Designing a minibinder against an mRNA interferase

Our target is an mRNA interferase from Bacilli: MIKQADIVTVDFEPSKGHEIQKRRPALVMSRNEYNKSTPLIIVCPITSTQRNRPFLIPLKQPVKDGTLDKQSKVNTIQVYSLDSTKQGGRNVQVIGHLDDDEFYVIAQYLMQNFNFKF

We start from this minibinder: MIFDVSNPQDRKQIEAFLDMIAEAAVGVKIGEKIDVEAVRQKYKEKTGKDVSLEEMKAFLEEIAEALKKNQ

Predicted structure:
């Protein structure tokens, strides 16, 4: 089952025309109950770049399957709702998992992009 | 706003935020209307904070727009 804080690979295919299909790693932000009870997951993509930006948060440990490297960063200004079912065709595969402390640090960066006032 | 992720109350606010993103994504992706009062009550239960209905509606609309831009 896909769980919150899982690192997955997923096809971010455009649905139209001659756009290049890209398969990229991503961090699952949505909670376990959402992932279980809906056909959707909410993710932030992971990119490999030497650039340092406030919204590109480095992963502390490489994922065991070798898909990610030391330059892998979570892009916290992009958030996607994607179909996670086999019928949806995005071929979602779990390749890792962040511990709670690392996950919540990243999640707060996503939250800070919104005008949520208490 | 500065969050201390080791503070359980700050974690609850982040969790409530992630729940609100999930609710907005359902509305955007599946075309279901968001039950704003239900979201507001769940936010109050999780965080202890009582946000007005209008503030919750505006926030959920902001989230929905962000999700549309990234699809």
């Amino acid at each position: 089952m896909i769980k919150q804080a899982d690192i997955v690979t997923v096809d971010f295919e455009p649905s139209k025309g001659h756009e290049i299909q890209k398969r990229r790693p991503a961090l699952v932000m949505s909670r376990n109950e959402y992932n279980k009870s809906t056909p959707l997951i909410i993710v932030c993509p992971i990119t490999s770049t030497q650039r340092n930006r406030p919204f590109l948060i480095p992963l502390k440990q490489p994922v065991k399957d070798g898909t990610l490297d030391k330059q892998s960063k979570v892009n916290t200004i992009q958030v996607y709702s994607l179909d996670s079912t086999k019928q949806g065709g995005r071929n979602v595969q779990v390749i890792g998992h962040l511990d709670d402390d690392e996950f919540y640090v990243i999640a707060q960066y996503l939250m800070q992009n919104f005008n949520f006032k208490f | 706003m500065i969050f201390d992720v080791s503070n359980p109350q700050d974690r609850k606010q982040i969790e409530a935020f992630l729940d609100m993103i999930a609710e907005a994504a359902v509305g955007v992706k599946i075309g279901e209307k968001i039950d704003v009062e239900a979201v507001r009550q769940k936010y109050k239960e999780k965080t202890g904070k009582d946000v007005s209905l209008e503030e919750m509606k505006a926030f959920l609309e902001e989230i929905a727009e962000a999700l549309k831009k990234n699809q």

Every structure, and every verdict on whether binding rises, falls or holds, is computed rather than measured.

The first candidate, F3L, is predicted to be very harmful. In the starting design, this loop phenylalanine rests against target Q108 and M111. With leucine, the binder cannot be placed reliably, so we have no new contacts to read. Perhaps leucine is too small to stand in for the ring.

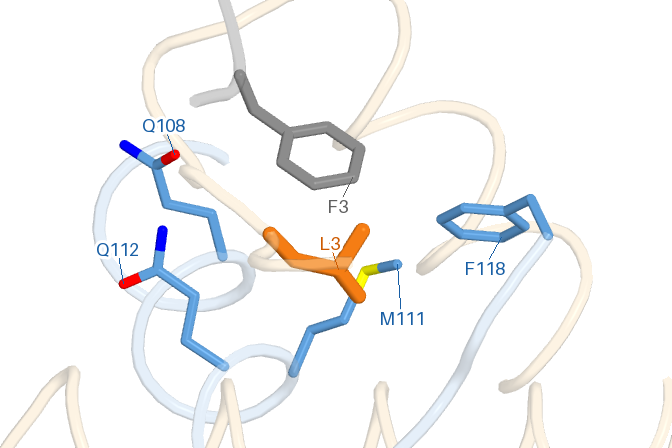
F3L overlaid on the earlier pose, with the old side chain gray, the new one orange and target Q108, M111, Q112 and F118 blue. Each close-up shows one of several predicted models, with close polar atoms joined by dashes; the discussion ignores those that don't recur across predictions.

With A25K+K29S, predicted affinity is far lower. In the binder's first helix, A25 touches target I42, while K29 meets target L40 near the like charge of target R90. No dependable complex emerges. Crowding a lysine against I42 may outweigh any relief from repulsion, but we cannot separate the swaps.

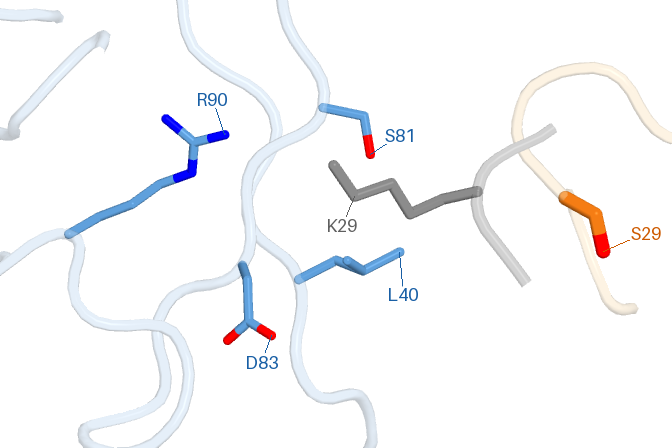
K29S on the earlier pose, with target L40, S81, D83 and R90.

A22E is predicted to destabilize the complex severely. The alanine, also in the first helix, lies against target Y34. Glutamate brings bulk and charge to that spot, but the modelled arrangement is too uncertain to tell us the cause.

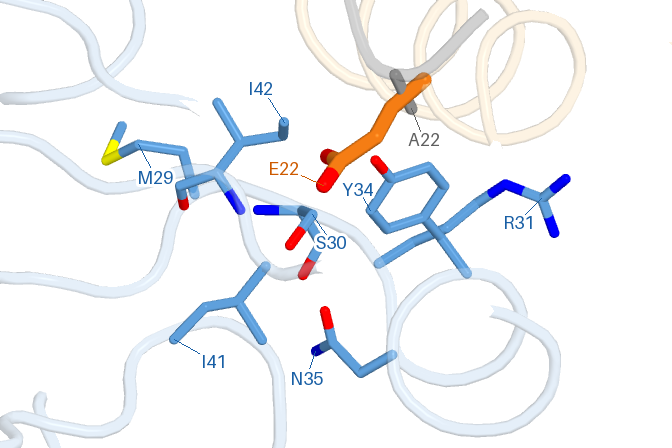
A22E superimposed on the earlier pose, near target S30, R31, Y34 and I42.

The candidate F17Q is expected to be a much weaker binder. From the first helix, F17 nestles among target L110, M111 and F114. Glutamine yields no trustworthy placement, plausibly because a polar amide suits those greasy neighbours poorly.

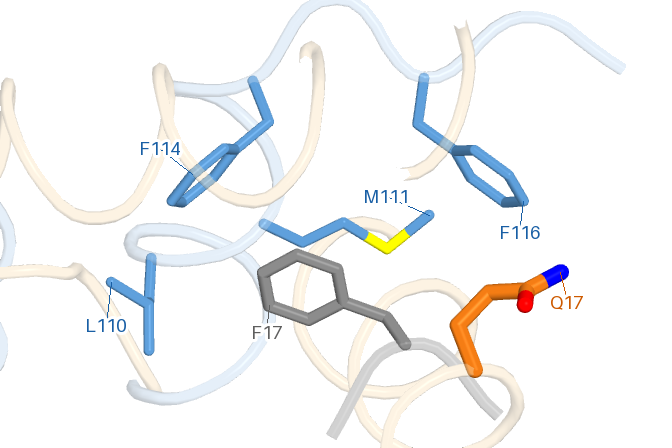
F17Q on the earlier pose, among target L110, M111, F114 and F116.

V26E is predicted to be strongly harmful. This first-helix valine leans on the ring of target Y34. With glutamate the docking becomes uncertain, which suggests that the contact favors a nonpolar partner.

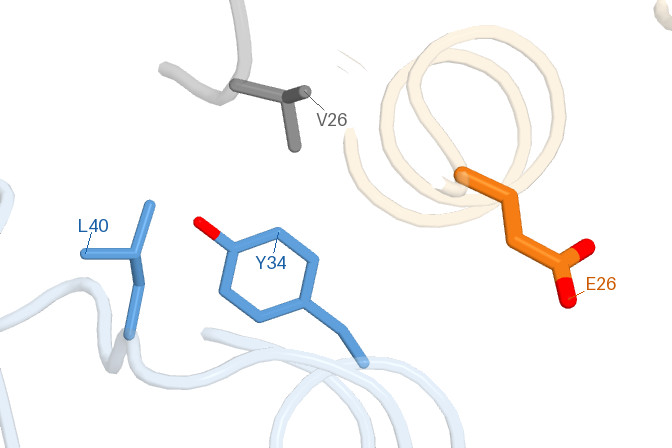
V26E overlaid on the earlier pose, beside target Y34 and L40.

In the binder's third helix, N70S gives much lower predicted affinity. The asparagine contacts target Y80, and the shorter serine might not reach it. Without a reliable structure, though, the size of this loss remains unexplained.

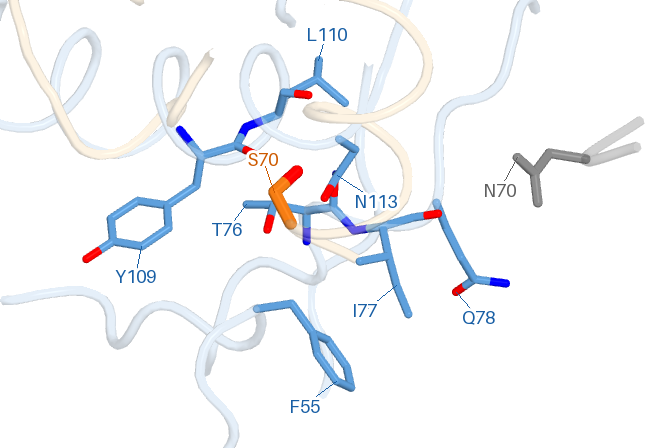
N70S on the earlier pose, with target T76, I77, Q78 and N113.

F17L+K29R is predicted to destabilize the complex greatly, and its binding geometry is unresolved. One swap removes the ring facing target L110, M111 and F114. The other keeps a positive charge where lysine sits by target L40 and R90. Either could contribute.

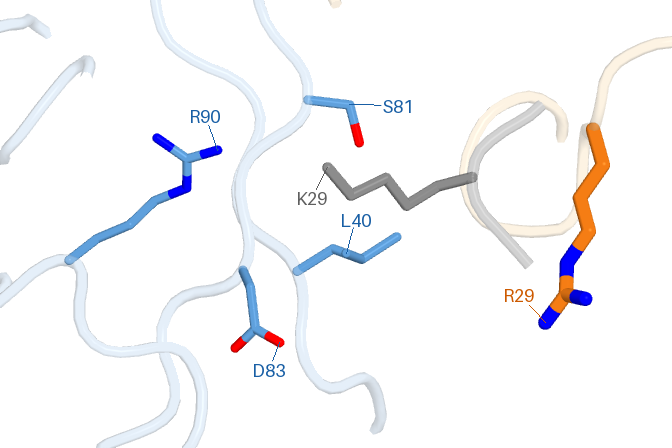
K29R superimposed on the earlier pose, near target L40 and R90.

A66Y+L67Y is expected to make a far weaker binder. In the third helix, A66 touches target F114 and L67 touches target V79. The variant finds no convincing position. The tyrosines may be too bulky, though neither can be blamed individually.

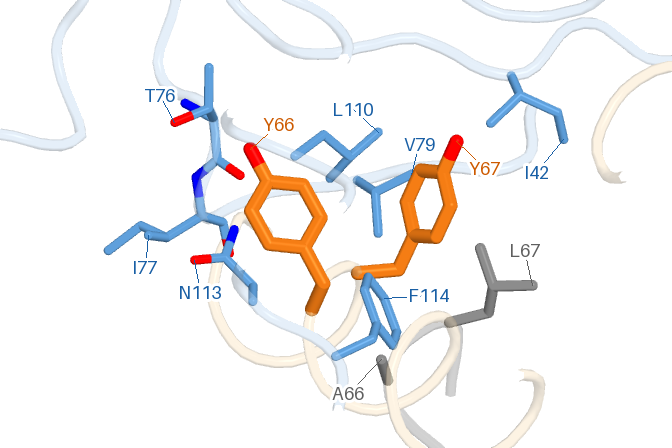
A66Y+L67Y on the earlier pose, with target I42, V79, L110 and F114.

For F17L alone, predicted affinity is far lower, with no clear placement. Leucine is hydrophobic, yet it fares as glutamine does. We can infer that target L110, M111 and F114 favor the size or flat face of phenylalanine.

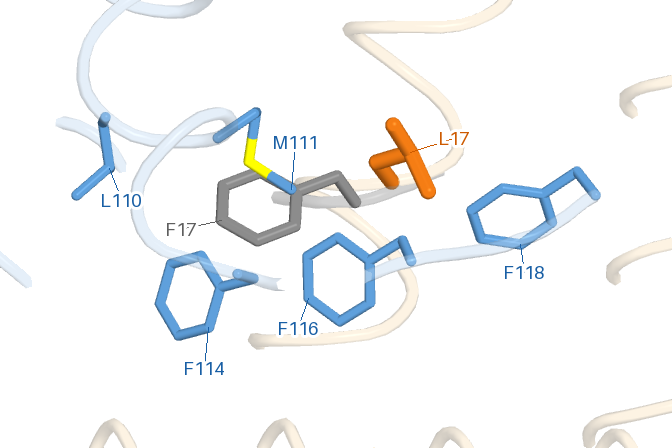
F17L with target L110, M111, F114, F116 and F118.

F59S is predicted to be highly harmful. This third-helix ring lies along target F114, N115 and F116. Serine's contacts cannot be established, but such a small polar group probably leaves those aromatic residues poorly covered.

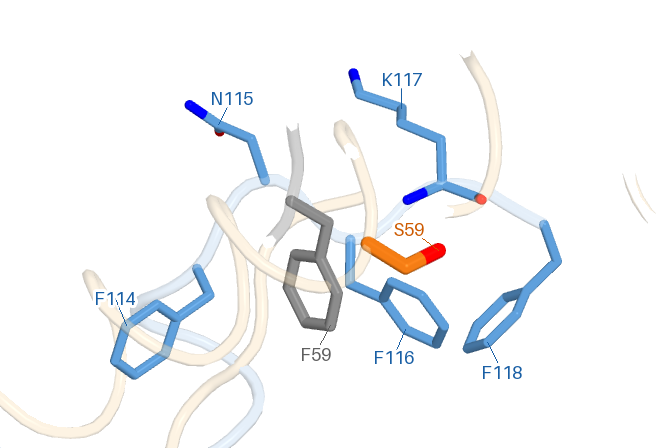
F59S overlaid on the earlier pose, along target F114 through F118.

L18A+K29E is expected to be a much weaker binder, with no dependable fit. In the first helix, L18 meets target M29 and F103, a reach that alanine probably lacks. Reversing the charge near target R90 sounds attractive, but the pairing hides its individual effect. The starting sequence remains the best design so far.

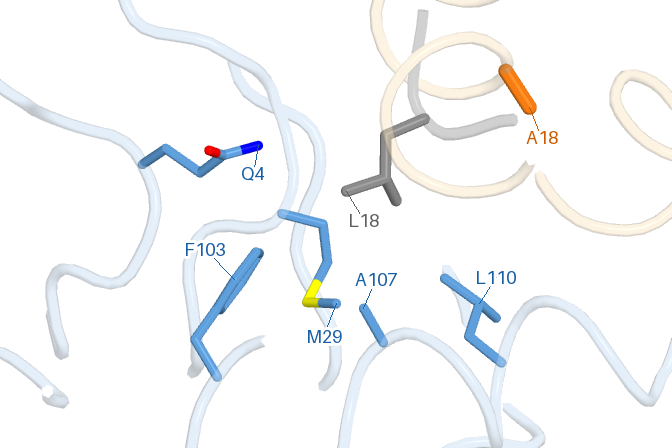
L18A on the earlier pose, near target M29, F103, A107 and L110.

M1Q is predicted to be helpful. At the binder's tip, methionine only grazes target Q112, and glutamine brushes target Q112, F116 and F118. Meanwhile, binder F3, A25 and V26 lose their respective contacts with target Q108, I42 and Y34. A polar residue may suit this loosely engaged end, but the contacts do not really explain the gain. We carry M1Q forward.

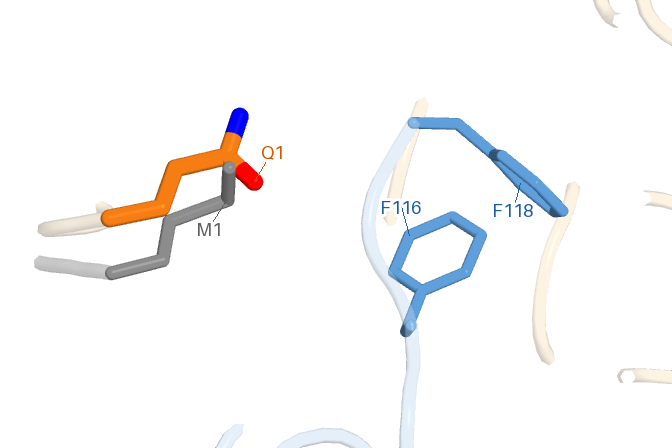
M1Q with target F116 and F118.

On that background, R11L is predicted to destabilize the complex severely. In the best design so far, this first-helix arginine forms a salt bridge with target D100 and lies against target Y104. Leucine cannot pair with an acid, which may be why no credible arrangement appears.

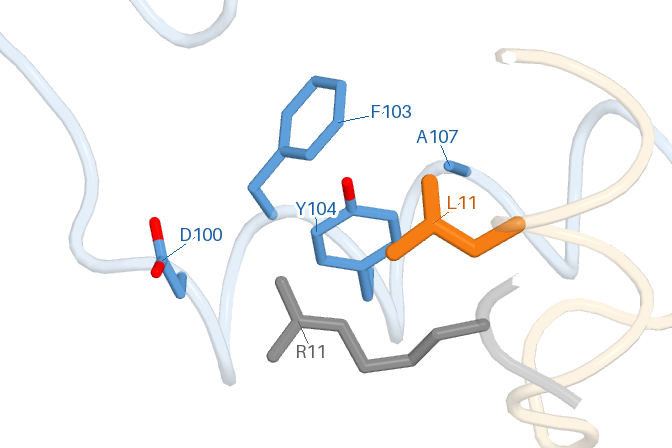
R11L overlaid on the earlier pose, beside target D100 and Y104.

With N70D, predicted affinity is lower. The asparagine now hydrogen bonds to the backbone of target V79 and rests on target Y80. Aspartate only skims Y80, and new contacts from binder K29 to target S81 and from binder I30 to target P39 and L40 do not compensate. Taken with the serine result, this suggests a need for both the amide's reach and its ability to donate a hydrogen bond.

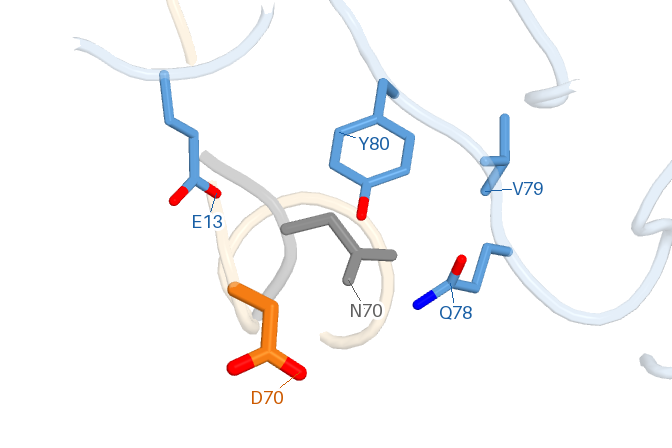
N70D with target E13, Q78, V79 and Y80.

A22E+K29Y is predicted to stabilize the complex. Where alanine touches only target Y34, glutamate lies against target S30, R31 and Y34, forming a salt bridge with R31 and a hydrogen bond to its backbone. Tyrosine keeps lysine's contact with target L40 and adds target P39, while binder V26 regains target Y34.

Remember that A22E alone is predicted to be very harmful in the starting design. Its effect may depend on binder Y29 or Q1 helping to seat it, or the tyrosine may supply the gain. We cannot credit either swap alone, and both join M1Q in the best design so far.

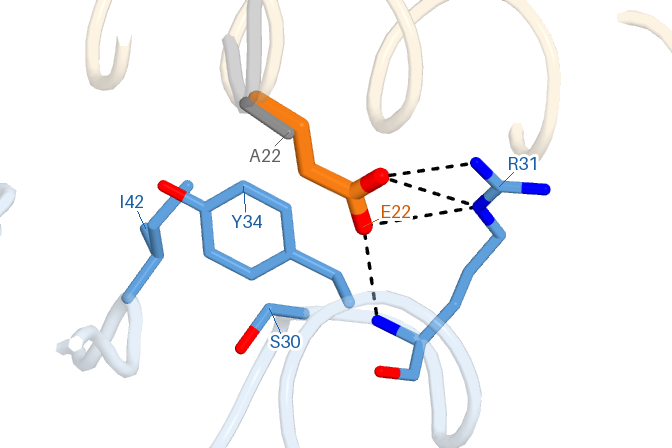
A22E with target S30, R31, Y34 and I42.

Q13I is expected to give a stronger binder. Old and new side chains both contact target F118 from the first helix, but isoleucine plausibly offers that ring a better hydrophobic partner. Elsewhere, binder Q1 now meets F118 and hydrogen bonds to its backbone, and binder F3 regains target Q108. Binder I14, M20 and Y43 lose packing against target A107, F116 and F118, respectively. We keep this swap too.

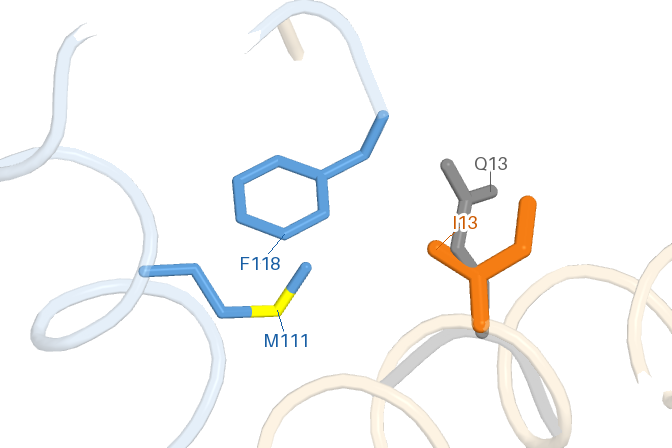
Q13I with target M111 and F118.

For I2N+Y29K, predicted affinity is far lower, and the binder's position is uncertain. Its loop residue I2 has no steady target contact, whereas Y29 covers target P39 and L40. Losing the ring is the likelier cause, although an indirect role for I2 remains possible.

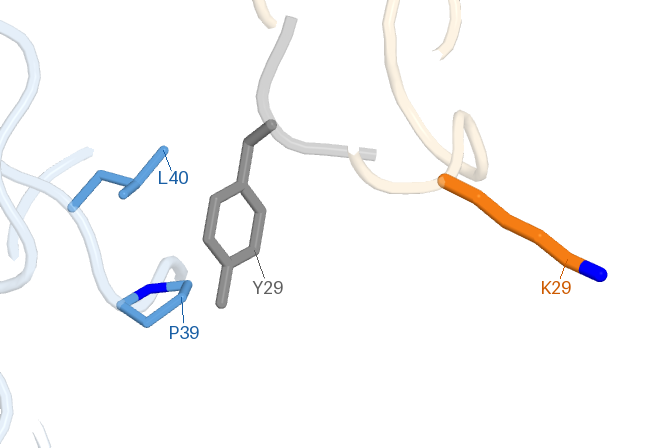
Y29K on the earlier pose, beside target P39 and L40.

F3L+Y29K is predicted to be very harmful, leaving no interpretable complex. Binder F3 now touches target Q108, M111 and F118, and its backbone hydrogen bonds to Q108. This candidate removes both that ring and the one against target P39 and L40. Since F3L fares badly by itself, we cannot say how much the lysine adds.

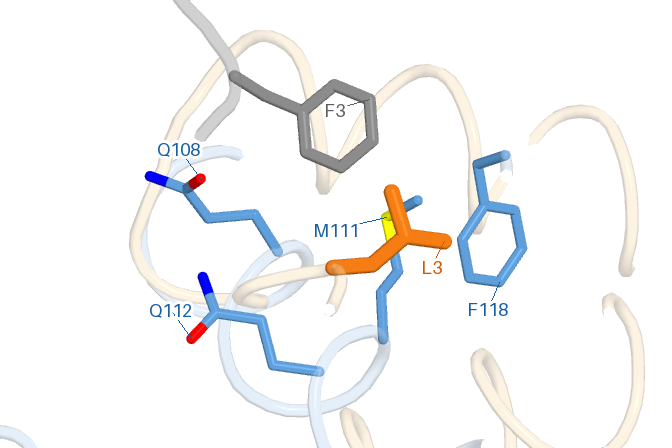
F3L superimposed on the earlier pose, with target Q108, M111, Q112 and F118.

The best design overall carries M1Q+Q13I+A22E+K29Y and is expected to be a far stronger binder than the start: QIFDVSNPQDRKIIEAFLDMIEEAAVGVYIGEKIDVEAVRQKYKEKTGKDVSLEEMKAFLEEIAEALKKNQ

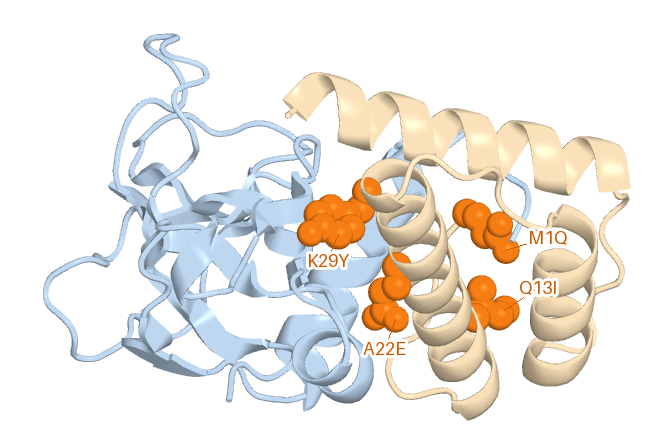
The final complex, with the target pale blue, the binder pale orange and the side chains changed by M1Q+Q13I+A22E+K29Y as orange spheres.

So what does this target want? The predictions favor hydrophobic cover for target L110, M111, F114, F116 and F118, supplied by rings at binder positions 3, 17 and 59 and an isoleucine at 13. They also favor valine at binder position 26, against target Y34. Binder L18 against target F103, Y29 against target P39 and L40, and the nonpolar A25, A66 and L67 look worth keeping, though that evidence comes only from paired swaps.

Around this core, the predictions favor polar groups with specific partners: binder R11 with target D100 and D101, and the amides of binder N70 and Q1 with the target backbone at V79 and F118. Binder E22 pairs with target R31, but is favored only in designs that also carry Q1 and Y29. The predictions argue against shrinking the aromatic side chains, removing the charge at binder position 11, replacing the amide at 70, or adding charge or bulk at close nonpolar contacts without a partner to receive it.